# Shaping a minibinder against a Piscirickettsiaceae thiol-specific antioxidant

The target is a Piscirickettsiaceae protein of the alkyl hydroperoxide reductase/thiol-specific antioxidant/Mal allergen family.

Target sequence: MKLFLKQSRNWMLAGLLAISGQALAEPMDVEFVDMEGNTVMLSDFRGQWVVVNLWATWCPPCIKEMPDLTLFHEQHKDSKAIVLGVNYENIPIEKINTFTEELMITFPIVRFKEIDLNANQTPFGPLRGLPSTYMVAPSGQIVAGRAGLVDAELLENFIAEFERRNP

Starting binder: MTEKEKEYVKKIDELIEKVKKKGEGYDTKYVINFLKALADNNLKDIIKNFGFESVSELVDSQREGFDVDEEELEFLKEELEEILKILQ

Here is the predicted structure of the unmutated complex.
């Protein structure tokens, strides 16, 4: 039986027991490379929610959600949450930089250090399409994933509900 | 770049020009941006990597980002189906 939050917004919980709070997945670490070639570790963000957003330039709905993701990031980056934009394609970094500058994206943009784009697998689980968003708790545990659009309200409500249930 | 990849990019560029001629409204910029990004990528690989059965499925999965009507969506599907054949 699936243990998912039943909303029109279709969050899928990471691990069978995330709702129950029993045996949550272990904190994870993932190695990324930013657009300047620096290593970025998921563990660098412990203590904050990390909204991991997988996107590509060929994904128009990914682009549509970026203003709300940017707004969310700017409102919370010094406190409870950041957005981490994971570019999931293999085009020159210079094109990514031009793209994100034109969209005025302010959240960090990274790529997985090692990924096989043909394998349709990521450290966060199988990729079911773009956009895909994964919610990483301040502990480093993946607690939810979603295929499709997100907005600031959806992210705020998820975090508030999760924190209410897991004080 | 292979000769097939050069032809693919050329056909995408031609499609961009067709879209510009058909629509001169605000809505065409999202379609043009999508097509430009497809030229920078490989349409066959996108379909394969995400488990799509067709261009139609890919375009439908991305529909919410376009705000185009059904006629424009169908036009895109038909044109991209032909362009995909270049990569096969």
């Amino acid at each position: 039986m699936k243990l998912f939050l039943k909303q029109s917004r279709n969050w899928m919980l990471a691990g069978l027991l995330a709702i129950s709070g029993q045996a949550l997945a272990e904190p994870m670490d993932v190695e990324f490379v930013d657009m300047e070639g620096n290593t970025v570790m998921l563990s660098d963000f412990r203590g904050q929610w990390v909204v991991v957003n997988l996107w590509a330039t060929w994904c128009p709905p990914c682009i549509k959600e970026m203003p709300d993701l940017t707004l969310f990031h700017e409102q919370h980056k010094d406190s409870k949450a950041i957005v981490l934009g994971v570019n999931y394609e293999n085009i020159p970094i210079e094109k990514i930089n031009t793209f994100t500058e034109e969209l005025m994206i302010t959240f960090p943009i990274v790529r997985f250090k090692e990924i096989d784009l043909n394998a349709n697998q990521t450290p966060f689980g199988p990729l079911r399409g773009l956009p895909s968003t994964y919610m990483v708790a301040p502990s480093g545990q993946i607690v939810a994933g979603r295929a499709g659009l997100v907005d600031a309200e959806l992210l705020e409500n998820f975090i508030a509900e999760f924190e209410r249930r897991n004080p | 770049m292979t000769e097939k990849e050069k032809e693919y990019v050329k056909k995408i560029d031609e499609l961009i020009e067709k879209v510009k001629k058909k629509g001169e409204g605000y809505d065409t910029k999202y379609v043009i941006n999508f097509l430009k990004a497809l030229a920078d990528n490989n349409l066959k690989d996108i379909i394969k990597n995400f488990g799509f059965e067709s261009v139609s499925e890919l375009v439908d999965s991305q529909r919410e980002g376009f705000d185009v009507d059904e006629e424009e969506l169908e036009f895109l599907k038909e044109e991209l189906e032909e362009i995909l054949k270049i990569l096969q």

All structures and outcomes here are predictions from models, and none has been checked by experiment.

## 1. N41I and G65I

What happens when isoleucine replaces both the binder's loop residue N41 and G65 in helix 4? The variant is predicted to bind far worse than the starting design, and it cannot be placed reliably on the target.

N41 originally rests against target W58 and hydrogen-bonds to target E89, a bond isoleucine's side chain cannot make. G65 just grazes target P60, P61 and K64, where a branched side chain may not fit. Either replacement could be responsible.

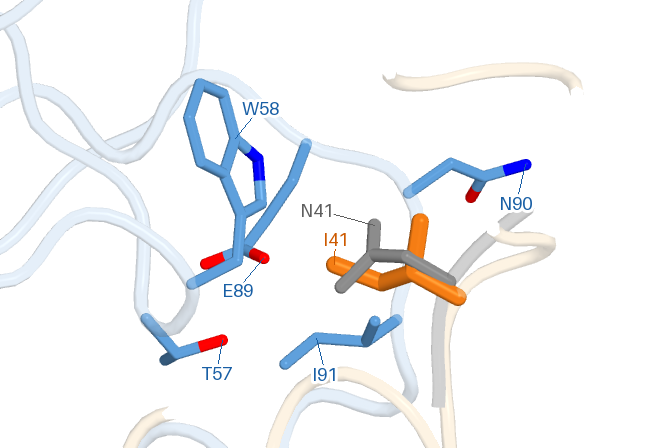
Binder replacement N41I near target T57, W58 and E89, with the old side chain gray, the new one orange and target residues blue. Dashes in these pictures mark polar contacts in a single prediction; the description keeps to bonds found in a majority of the models.

## 2. A37I and G65L

Can the starting design take A37I in helix 2 together with G65L? The calculation strongly disfavors the pair and finds no dependable binding arrangement.

The methyl group of binder A37 already lies against target T57 and W58. Both replacements add bulk close to the target, so crowding is plausible at either site.

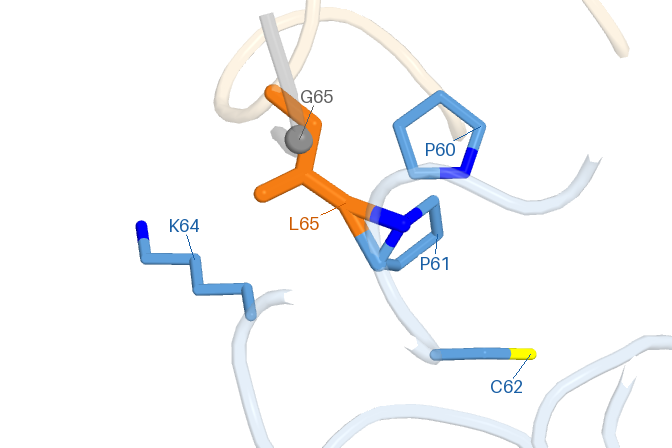
Binder replacement G65L beside target P60, P61 and K64.

## 3. N33Y and F50H

What about N33Y in helix 2 with F50H in helix 3? This variant is expected to be a stronger binder, and both replacements carry forward in the best design so far.

Binder N33 has no lasting contact, whereas Y33 packs against target I63, and nearby binder Y30 now meets target I63 and K64. The smaller, more polar H50 keeps F50's contacts with target W58 and Y88 but gives up L127, G129 and L130. The new nonpolar packing may explain the gain, though neither replacement is tested alone.

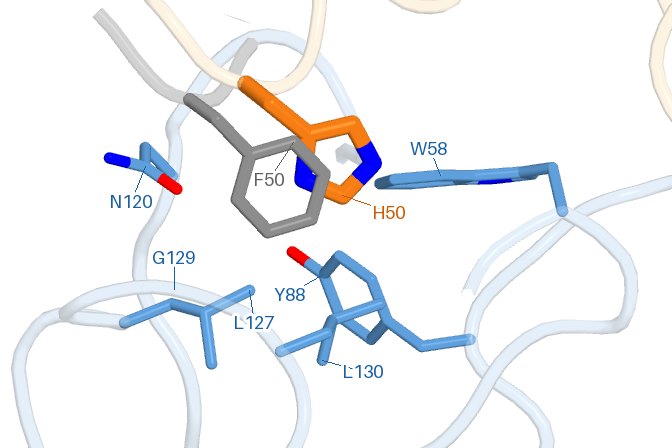
Binder replacement F50H among target W58, Y88, L127 and L130.

## 4. Y33N and Q62M

Suppose position 33 returns to asparagine while Q62 in helix 4 becomes methionine: what follows? Predicted binding is far worse than for the best design so far.

Binder Y30 and position 33 both lose target I63. Binder Q62 lies along target W58, C59, P60 and P61 and hydrogen-bonds to the backbone of target L130, while M62, lacking the amide, keeps only P60. New contacts from binder N41 and F52 to target W58 apparently do not make up for these losses.

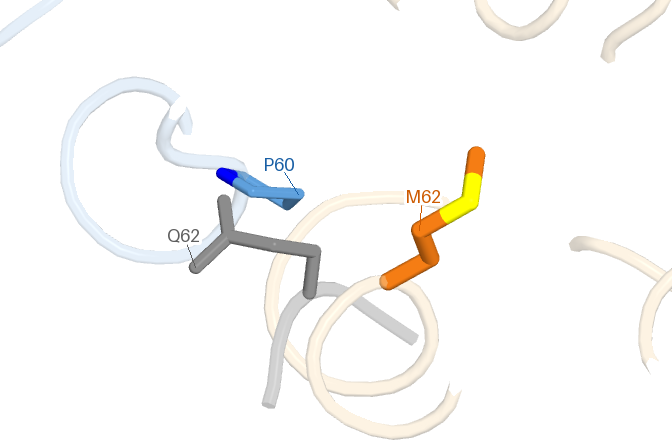
Binder replacement Q62M near target P60, with the old binder laid onto the new pose.

## 5. F66W

Does a larger ring help at F66, in the loop after helix 4? F66W is predicted to bind worse, so phenylalanine stays.

Either ring rests on target P60. With tryptophan, binder F52 gains target W58, but binder Y30, Y33 and Q62 lose target K64, I63 and W58, respectively. The bulkier ring may shift how the binder sits.

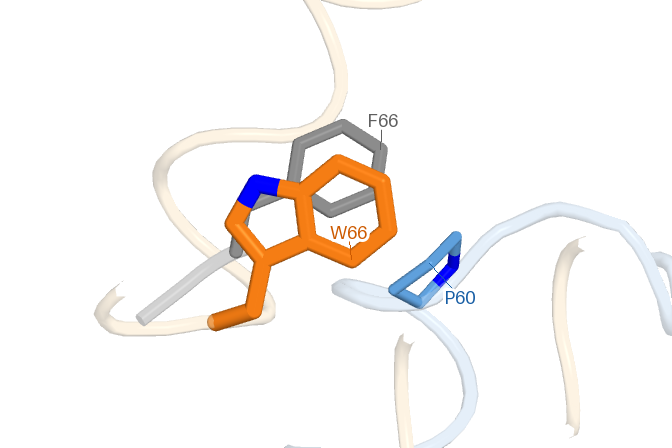
Binder replacement F66W next to target P60.

## 6. F34Q and H50I

How does the design fare with F34Q in helix 2 and H50I? It is expected to be a much weaker binder, with no trustworthy placement on the target.

Binder F34 covers target W58 and P60, and binder H50 touches target W58 and Y88. The pair removes two rings from around the same tryptophan, which probably strips away important packing, but their shares cannot be separated.

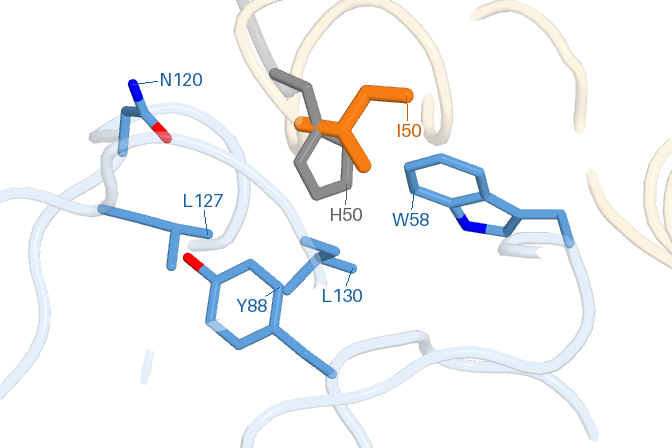
Binder replacement H50I near target W58, Y88 and L130, with the variant laid onto the earlier design's pose.

## 7. L58F

Would an aromatic ring at binder L58, in helix 4, make a difference? Predicted binding is about the same, and leucine is retained.

Both side chains pack against target W58. Binder N49 trades packing on target L117 for hydrogen bonds to N118 and N120, while binder Y33 loses target I63 and binder Q62 loses target W58. Those last two losses also occur in round 5, so they alone probably do not explain that round's decline.

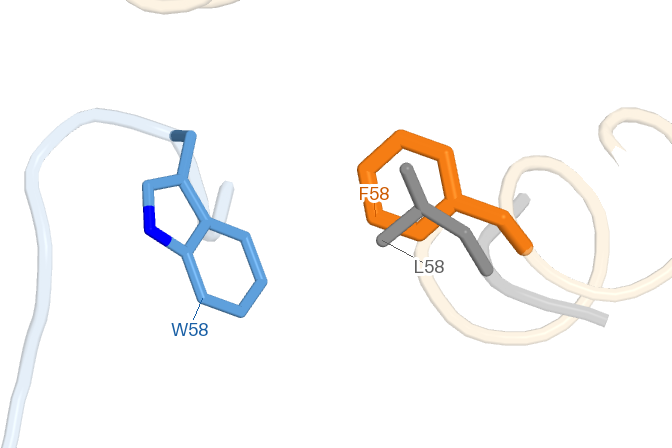
Binder replacement L58F against target W58.

## 8. Y30E and D40F

What if helix 2 receives both Y30E and D40F? The variant is heavily disfavored by the calculation.

Binder E30 no longer holds Y30's contacts with target I63 and K64. Binder F40 still touches target K95 and makes a backbone hydrogen bond to it, but cannot form D40's salt bridge. The salt bridge from binder D67 to target K64 also goes, as does Q62's bond to target L130. Losing charge pairing at both lysines may contribute, alongside the lost tyrosine packing.

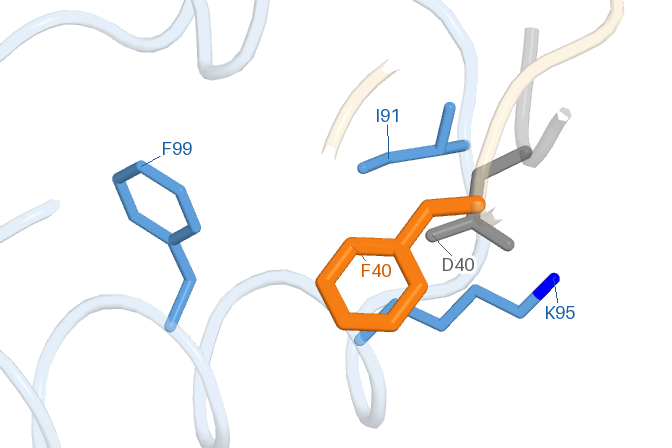
Binder replacement D40F near target I91, K95 and F99.

## 9. N41K and Q62M

Can N41K be combined with Q62M? The pair is predicted to bind far worse, and the position of the binder becomes uncertain.

Lysine might seem a natural partner for target E89, but it is longer than N41 and may not suit the geometry of the existing hydrogen bond. Methionine also removes the amide that bonds to target L130, so the decline cannot be pinned on lysine.

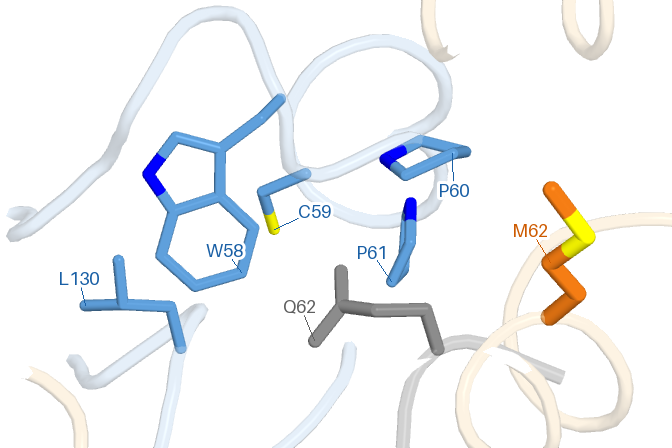
Binder replacement Q62M near target W58, P60, P61 and L130, with the variant laid onto the earlier design's pose.

## 10. I46V and K48S

What comes of shortening two side chains in helix 3, through I46V and K48S? The calculation has no clear preference, and neither replacement is kept.

Binder V46 still reaches target W58, and S48, like K48, only brushes target N118. Binder D40 adds a contact with target I91 and binder F52 one with target W58. The trimming seems tolerated because the existing packing survives.

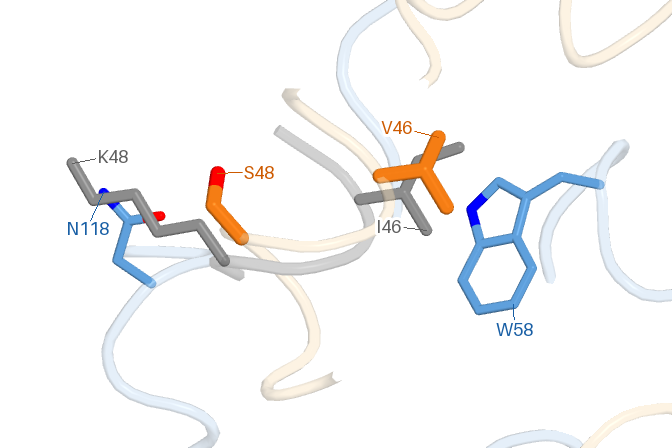
Binder replacements I46V and K48S with target W58 and N118.

## 11. Y33L

Does binder position 33 need its ring? Y33L is predicted to bind about as well as the best design so far, which keeps its tyrosine.

Leucine packs against target I63 just as tyrosine does. This suggests that the site calls for enough nonpolar surface to reach I63, with little need for the ring or hydroxyl.

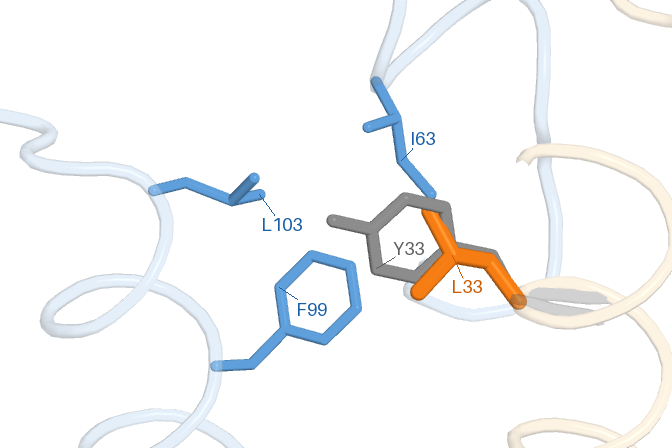
Binder replacement Y33L near target I63, F99 and L103.

## 12. N41R and F66E

How do the loop replacements N41R and F66E perform together? A far weaker binder is expected, and no convincing complex emerges.

Arginine is much larger than the asparagine that hydrogen-bonds to target E89. Glutamate puts a charge where binder F66 covers the nonpolar ring of target P60. Either mismatch could unsettle the interface.

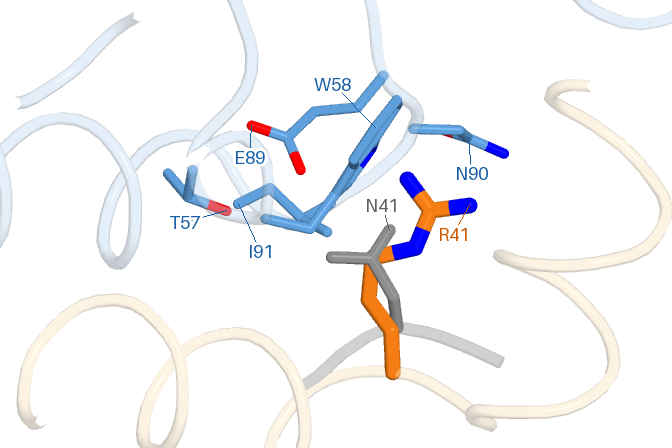
Binder replacement N41R near target T57, W58 and E89.

## 13. F34N

Can a small polar residue stand in for binder F34? On its own, F34N is predicted to bind far worse.

N34 still touches target P60 and gains a hydrogen bond to the backbone of target W58, but no longer packs against that tryptophan. Binder Y33 loses target I63, and binder Q62 loses both its W58 contact and its bond to target L130. The phenyl ring appears to support the surrounding interface in a way that a hydrogen bond cannot.

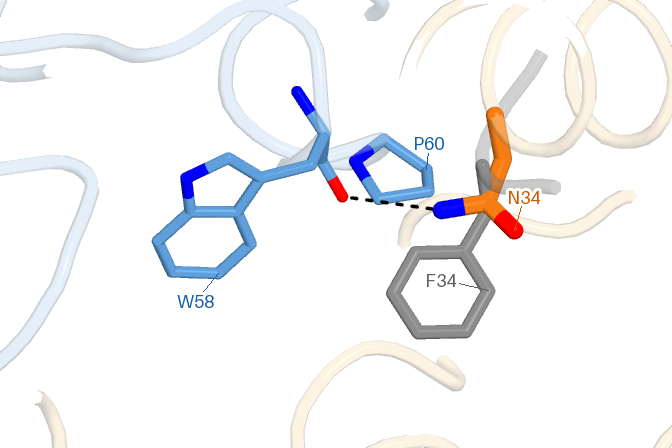
Binder replacement F34N beside target W58 and P60.

## 14. F52A

What is the effect of F52A, in the loop after helix 3? The calculation disfavors it, so F52 remains.

Binder F52 only skims target W58, and A52 makes no persistent contact. So small a change hardly explains the result. The ring may instead brace the binder's own residues around that tryptophan.

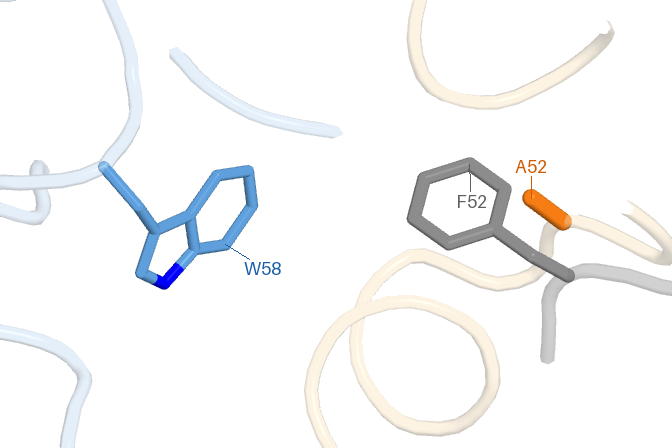
Binder replacement F52A near target W58.

## 15. A37G

What does removing a methyl group from helix 2 do? A37G is predicted to bind better, and it joins N33Y and F50H in the best design so far.

Binder A37 presses against target T57 and W58, whereas G37 scarcely touches them. Glycine usually makes a helix less stable, but here it may relieve a tight fit against the target's loop. That reading agrees with round 2, where the variant carrying isoleucine here is strongly disfavored.

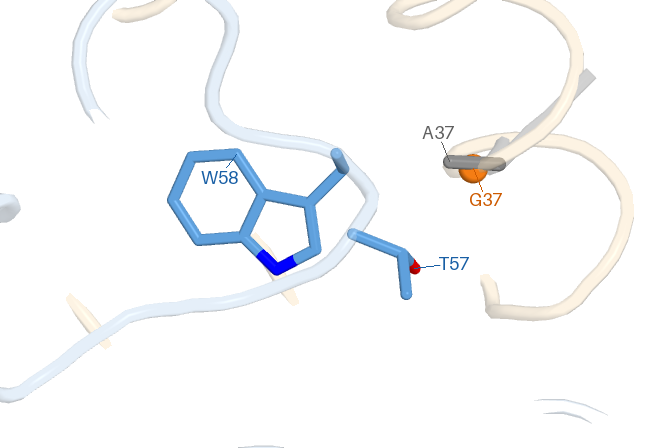
Binder replacement A37G facing target T57 and W58.

## 16. G37E and Q62M

What happens when G37E accompanies Q62M? The variant is expected to be a much weaker binder than the best design so far, and it has no reliable binding position.

Glutamate brings bulk and charge to the apparently tight space by target T57 and W58. Methionine again cannot bond to the backbone of target L130. Both are plausible causes.

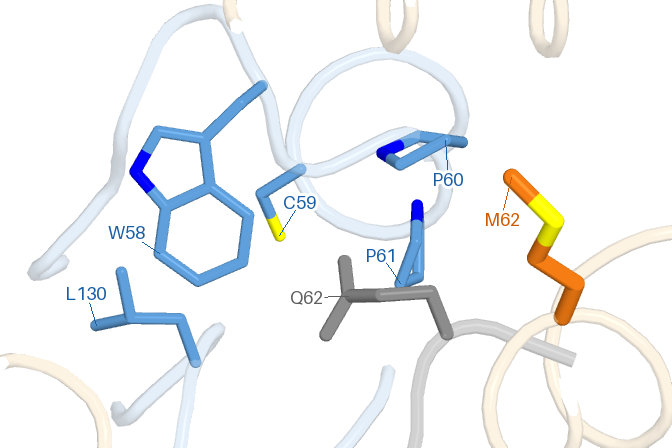
Binder replacement Q62M near target W58, P60, P61 and L130, with the variant laid onto the earlier design's pose.

## 17. F34I and F66M

Can other nonpolar side chains serve for two phenylalanines, through F34I and F66M? The pair is predicted to bind worse and is not adopted.

Binder I34 still meets target W58 and P60, and binder M66 still meets P60, so the contacts do not explain the decline. A flat phenyl ring may simply fit the target's rings more closely at one or both positions.

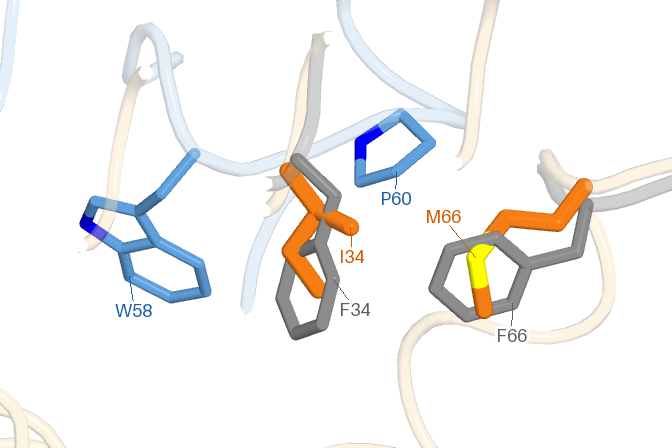
Binder replacements F34I and F66M with target W58 and P60.

## What this target wants from a binder

The best design overall comes from round 15 and carries N33Y, A37G and F50H. It is predicted to bind far better than the starting design, with a confidently modelled interface.

Final binder: MTEKEKEYVKKIDELIEKVKKKGEGYDTKYVIYFLKGLADNNLKDIIKNHGFESVSELVDSQREGFDVDEEELEFLKEELEEILKILQ

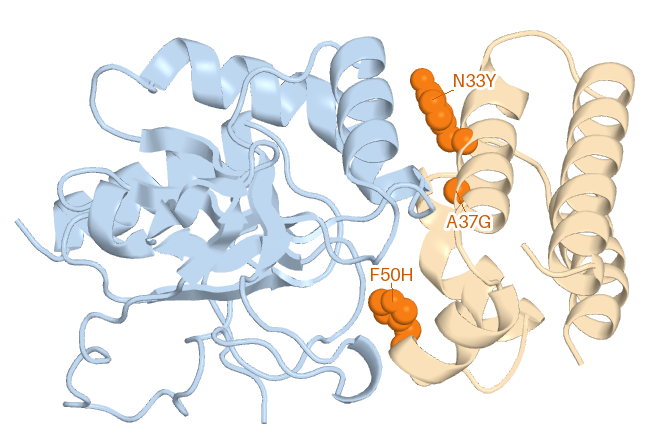
The whole final complex, with the target pale blue, the binder pale orange and side chains that differ from the start as orange spheres.

The predictions favor a close-fitting, largely nonpolar cradle for target W58 and P60. Binder F34 touches both, I46, H50 and L58 surround W58, and F66 covers P60. Phenylalanine is preferred at 34, 52 and 66, and glycine at 37, while 46 and 58 tolerate modest nonpolar changes. Binder Y30 and Y33 cover target I63, with Y33 also reaching F99 in the final design, and leucine serves about as well at 33.

Around this core, the favored design keeps polar links from binder Q62 to the backbone of target L130, N41 to target E89, D40 to target K95 and D67 to target K64. Their individual worth is uncertain, since Q62, N41 and D40 are changed only in pairs and D67 is never replaced.

The predictions argue most clearly against a small polar residue at 34, alanine at 52 and tryptophan at 66. Paired replacements also suggest avoiding bulk at 37 and 65, methionine at 62, glutamate at 30 or 66, and larger side chains at 41.